# Fitting a minibinder to a Streptomyces NUDIX domain

This site on a Streptomyces NUDIX domain-containing protein mixes oily side chains with charges of both signs, spread over loops, strands and a helix. A binder has to cover the nonpolar surface without leaving nearby polar groups short of partners.

Target sequence: MATPTWESPDIDRYVAAAAVLRDQKVLVVRRNSDDFMGGVWELPSGKVDTGESIQQALERELKEETGLGLRATGSIVGTFDYESRSGRRTRQVTFAVAADGTDVTLTEHDAAEWINVEQAATWPVTEETRHVILKALAEDG

Starting binder, 67 residues: MRKLTEEEKKIAYVEAKKLLEEYLKFVTSKPSPELREKILNDLFEFYVFQEEKGKKPTLDNLYYYED

Structure prediction before any mutation:
């Protein structure tokens, strides 16, 4: 198999994030108020486990965090790298995805919303998250 | 990597209070006094962390501070 362009040997861990598209909206979830950065909205996401493919991680995290099934994986809408508190070189890879089911059941978040492009422009997300949301919405089509 | 002096930590605490107000406006939140203090302490540690690495502390790079 060819090495995906988003992989690099300099990265210690990968985070898979899902920009779930439905009816020209993207699903965002709000961190619990008493968690680190509580109240900030984000995409469903999580670390890719050892021995797990990124698609397996997307499916697992989406199901665990929202109860939705992964129906299809689309394009990568963005990557960005950061160094965590412990010094791990991390790459977050965000995929546009289609989900099975419409009812969101939260386990680790305290709110969920389907937001359109106008809402995304000012939603309380990080600028990196806003960028990938807007790109996913622009490419939905 | 440098370590902040006690005087620099006093400044960091003042700056962390500014980050707290920015954060609370961003998330439209009014936490309990106990949660507010917890957030402030986290922001202070974050500010010191970024300053000791020669980086500018912002709310955006705070989000990715977590392991």

All structures and effects on binding here are computed, not measured. Each step makes one or more swaps in the reference, the best design so far. Target residues are labelled as such, and all others are the binder's.

## Helix 1 and the surrounding polar contacts

Step 1 makes V27T/E45Y/K53Y, and computed binding goes down. In the reference, V27 rests against target G39 and V40, while E45 and K53 form salt bridges with target R85 and E83. The variant has no reliable pose, but adding a hydroxyl to a nonpolar contact and removing the charges could both contribute.

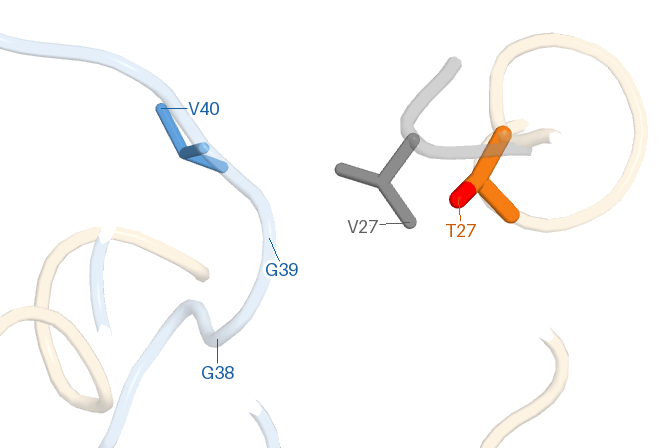
V27T laid onto the reference pose near target G38, G39 and V40, with the old side chain gray, the new one orange and target residues blue. Only one of the repeated predictions is pictured each time, with dashes for its possible hydrogen bonds; only those that persist from model to model count as bonds in the text.

In step 2, Y23N/L35M/D67N is predicted to be damaging. Y23 covers target M37 and hydrogen bonds to the backbone of target G38, L35 touches target D34, and the terminal D67 hydrogen bonds with target K47, S84, R85 and S86. Asparagine lacks both tyrosine's reach and aspartate's charge, though the variant's uncertain placement leaves the cause open.

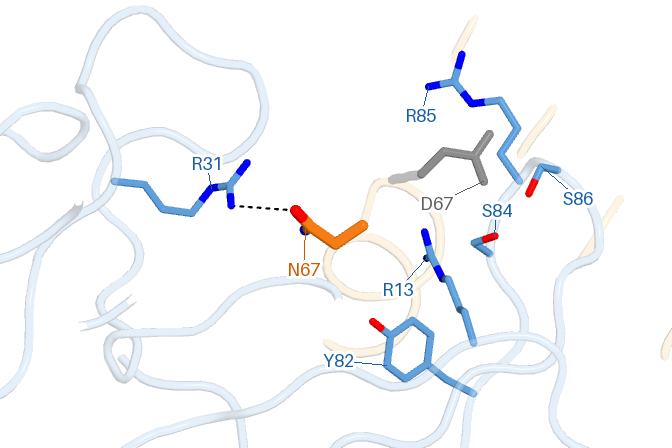
D67N near target R13, R31 and S84 to S86.

Step 3 tries Y23S/D60L/Y65H, which is expected to reduce affinity sharply. Besides shortening Y23, it replaces D60, which hydrogen bonds to the backbone of target E127, and Y65, which lies against target F36 and R85. No convincing pose emerges, and the loss may be shared among the swaps.

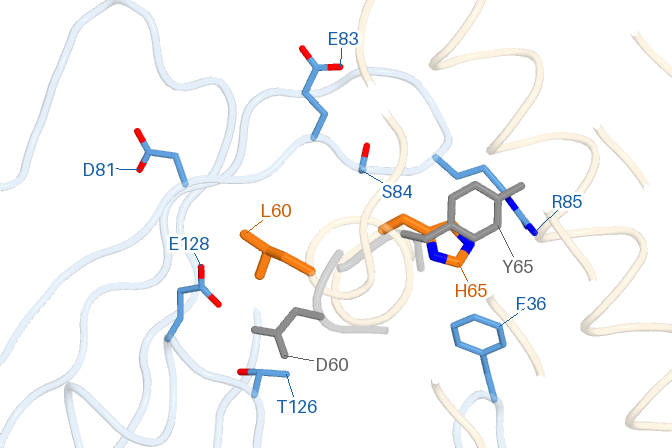
Y65H and D60L with target F36, R85, T126 and E128.

Step 4 tests Y23W alone, and the variant is predicted to bind more weakly. Its position on the target is uncertain. Tryptophan keeps an aromatic face but is bulkier and places its hydrogen-bond donor differently, so it may fit target M37 and G38 less well.

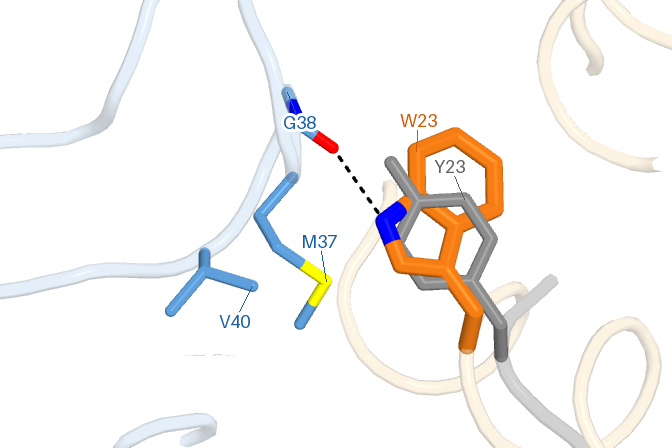
Y23W beside target M37, G38 and V40.

## Helix 3 and the tail

With Y64K/D67Q in step 5, computed binding falls. Y64 sits against target F80 and Y82 and hydrogen bonds to target T126. The swaps remove that ring and the side-chain charge at the tail, and the variant cannot be placed with confidence.

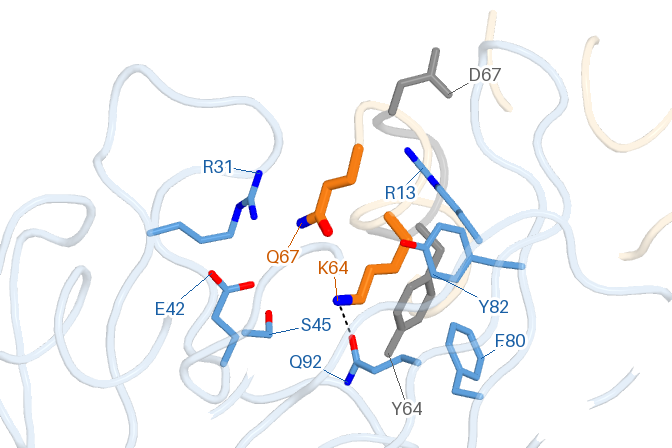
D67Q and Y64K with target R13, R31, F80 and Y82.

Step 6 isolates Y64K, which is predicted to be damaging. Again the pose is unresolved. In this background, a flexible, charged lysine seems a poor substitute for a ring beside the target's aromatic residues.

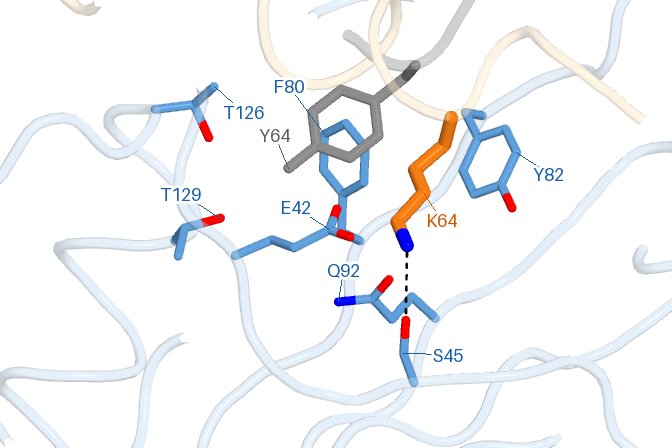
Y64K near target F80, Y82 and T126.

For step 7, L35F/Y63S/Y65Q is expected to reduce affinity. Y63 reaches target M37, V40 and T126 and hydrogen bonds to target E42, whereas serine only grazes the surface. The pose shifts: Q65 meets target Y82 instead of R85, F35 meets target S33 and G38, and D60 loses its backbone hydrogen bond. The tyrosines probably help hold helix 3 in register, although neither is tested alone.

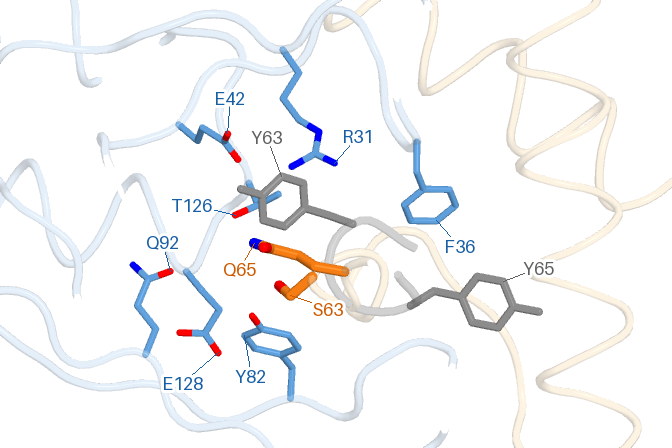
Y63S and Y65Q among target F36, E42, Y82 and T126.

## Around the target's S33 to V40 stretch

Step 8 introduces F26V/D42V, and computed binding is about unchanged. Valine gives up the contacts of F26 with target V40, P124 and V125, and the faint contact of D42 with target F36 disappears. Y23 and V27 also lose contacts, but T28 gains a backbone hydrogen bond to target G38, which may compensate. The starting design remains the reference.

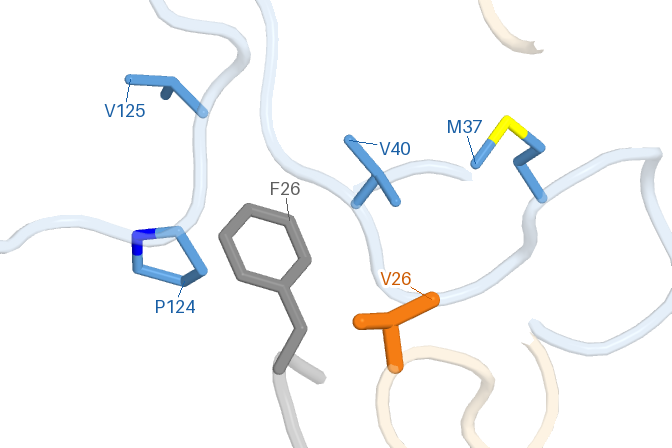
F26V near target V40, P124 and V125.

In step 9, L62Y/Y64K is predicted to be advantageous. Y62 covers target F36 and M37, as leucine did. K64 lies along target F80 and Y82 and forms a salt bridge with target E128, while the bridges from E45 and K53 are lost. Since Y64K alone lowers computed binding, L62Y appears to make the difference, perhaps through its broader aromatic face. Both swaps enter the reference.

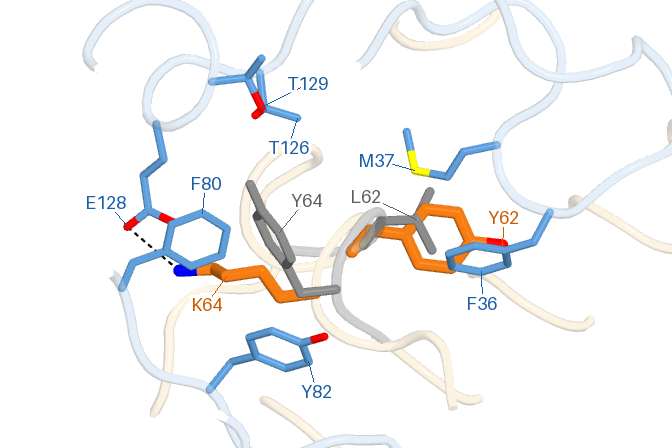
Y64K and L62Y with target F36, M37, F80, Y82 and E128.

Step 10 makes K53E/Y62E, and computed binding drops steeply, leaving no dependable pose. Glutamate at 62 would put a charge against nonpolar target F36 and M37. At 53, where lysine only brushes target E83, it would bring like charges together. Either could be costly.

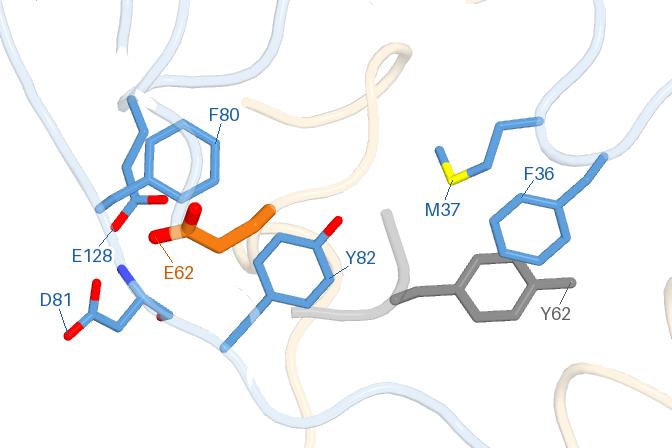
Y62E laid onto the reference pose, with target F36 and M37.

The step 11 variant, Y23F/V27H/L59V, is predicted to bind far more weakly. Phenylalanine lacks the hydroxyl that can reach the backbone of target G38, and histidine is larger and more polar than the valine beside target G39 and V40. L59 has only a marginal contact with target M37. With the pose uncertain, the first two swaps are plausible but unproven causes.

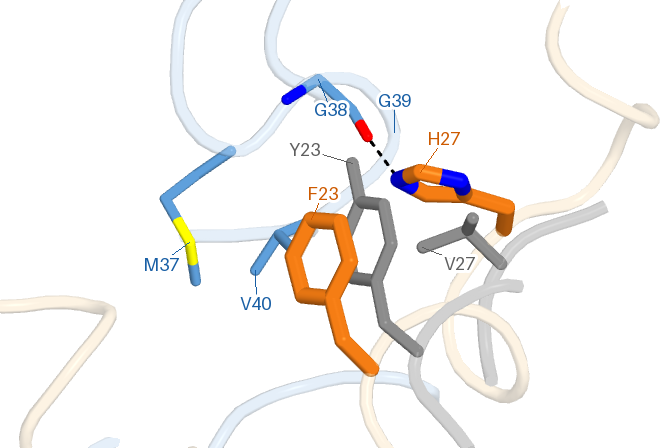
Y23F and V27H along target M37 to V40.

Step 12 tests L35K alone, and computed binding goes up. Both leucine and lysine merely skim target S33 and D34, and elsewhere K53 regains its salt bridge with target E83. A positive charge may suit the acidic target D34, but no salt bridge forms there, so the contacts explain the gain only partly. K35 is carried forward.

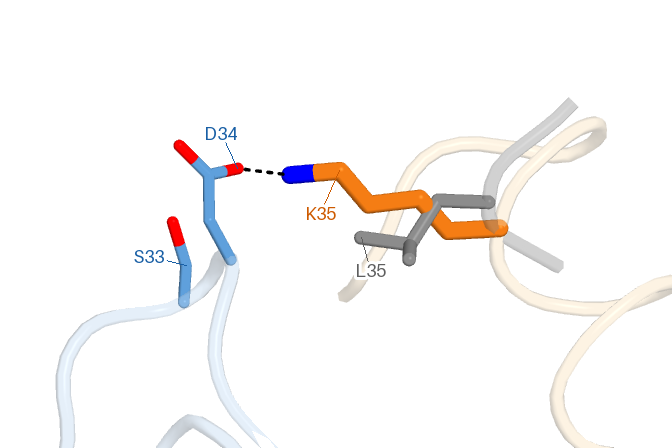
L35K beside target S33 and D34.

In step 13, L20M/Y23W is expected to reduce affinity. Neither residue at 20 keeps a steady contact with the target. W23 retains the contact with target M37 and the hydrogen bond to target G38, while D60 gains a backbone hydrogen bond to target E128 but comes close to its negative charge. The result agrees with step 4 and suggests that keeping the hydrogen bond is not sufficient at 23.

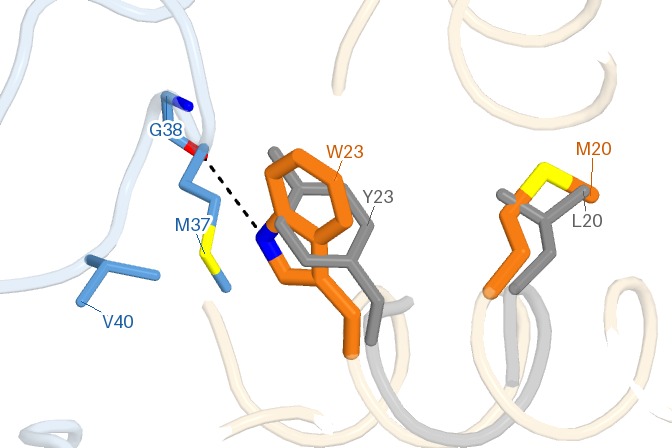
Y23W and L20M, shown with target M37, G38 and V40.

## The aromatic contacts and the target's R85 loop

Step 14 combines K35M/K64Y/Y65W, which is predicted to enhance affinity. Y64 trades the salt bridge with target E128 for its original hydrogen bond to target T126 and returns a ring to target F80 and Y82. M35 rests on target D34. W65 stays against target R85 without the backbone hydrogen bond, and E45 bridges to that arginine again. The restored Y64 is a likely contributor, given step 6, but is not isolated here. This variant becomes the reference.

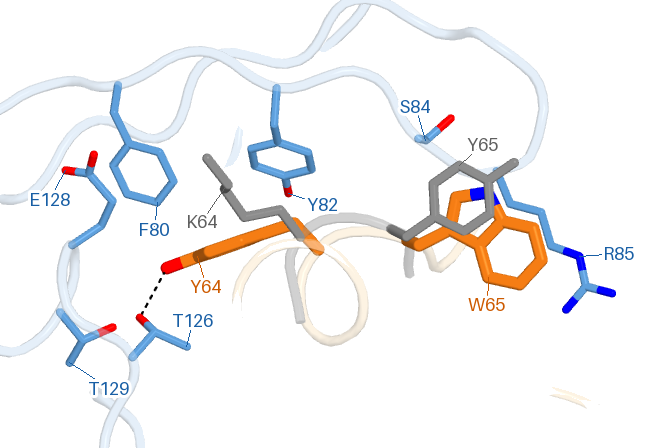
K64Y and Y65W with target F80, Y82, R85 and T126.

With L20M/M35K/W65Y in step 15, the binder is predicted to bind more tightly. Y65 recovers the backbone hydrogen bond to target R85, K35 keeps the contact with target D34, and the E45 salt bridge is lost. M20 has no persistent target contact, so its role is unclear. Tyrosine may let the main chain settle closer to the target loop than tryptophan does. All three swaps are kept.

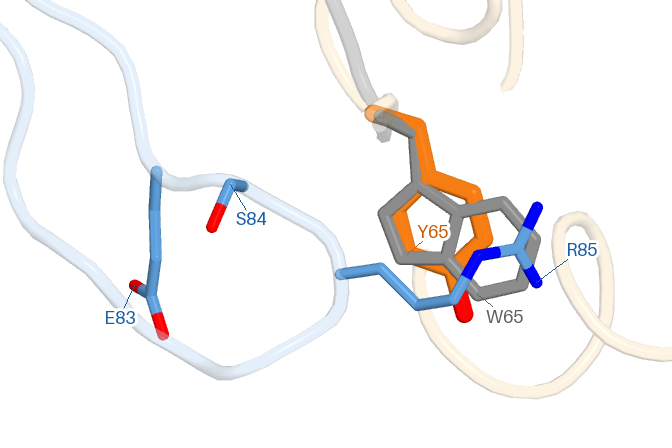
W65Y beside target E83, S84 and R85.

Step 16 tries F26W, and computed binding declines. Tryptophan keeps the contacts with target V40, P124 and V125 and adds target M37 and T126. The contacts do not explain the loss, although the larger ring may crowd the site.

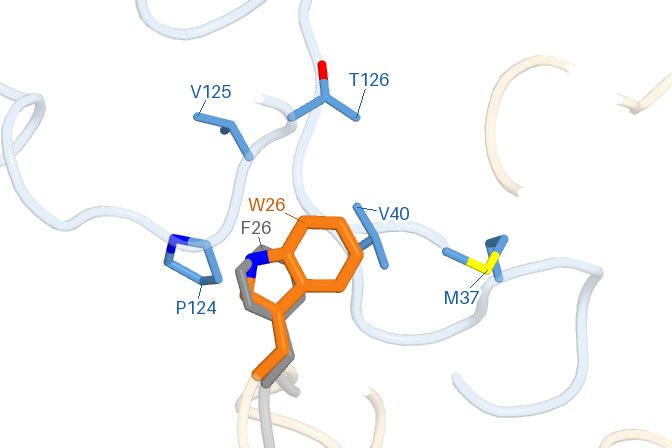
F26W among target M37, V40 and P124 to T126.

In step 17, P31L/E66D/D67Q is predicted to be severely damaging. The shorter D66 forms a salt bridge with target R85 in place of target R31. Q67 moves against target Y82 and loses the hydrogen bonds to target K47, S84 and S86. L31 gives up proline's slight contact with target S33 and D34, and Y23, F26 and V27 each lose a contact. Disruption of the tail's polar network is a likely cause, though losing the proline may matter too.

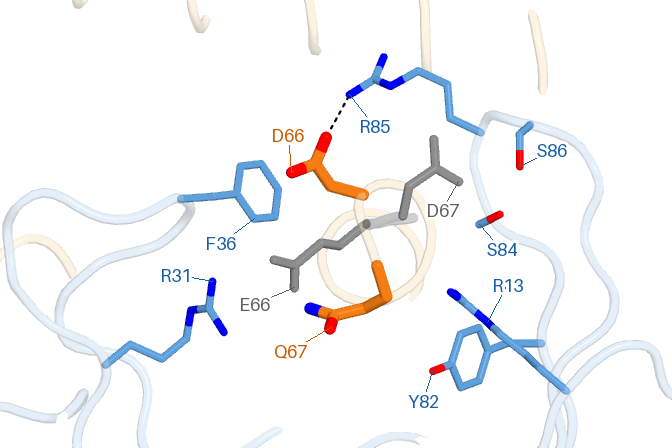
D67Q and E66D with target R31, Y82 and S84 to S86.

## What the target wants

The best design is the step 15 reference, which differs from the start by L20M/L35K/L62Y. It is predicted to bind far more tightly, with a confidently modelled interface.

Final sequence: MRKLTEEEKKIAYVEAKKLMEEYLKFVTSKPSPEKREKILNDLFEFYVFQEEKGKKPTLDNYYYYED

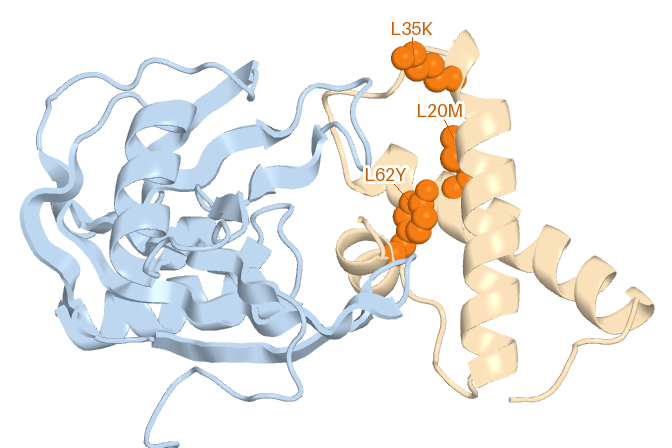
The whole final complex, with the target pale blue, the binder pale orange and side chains that differ from the start as orange spheres.

The predictions favor a run of tyrosines on helix 3: Y62 over target F36 and M37, Y63 reaching target V40 and E42, Y64 against target F80, Y82 and T126, and Y65 along target R85. Acidic residues flank them, with D60 at the backbone of target E127, E66 paired with target R31, and D67 bonded to target S84 and S86. Much of this evidence comes from combined swaps, so individual contributions remain uncertain.

On the other side of the interface, the predictions favor tyrosine at 23 for target M37 and G38, a nonpolar side chain no larger than phenylalanine at 26, and valine at 27. Lysine suits position 35 near target D34 and position 53 opposite target E83.

The changes to avoid, by these predictions, are tryptophan at 23 or 26 and lysine at 64 without Y62. Combinations that shrink Y23 or Y63, make position 62 acidic or neutralize D67 also lower computed binding.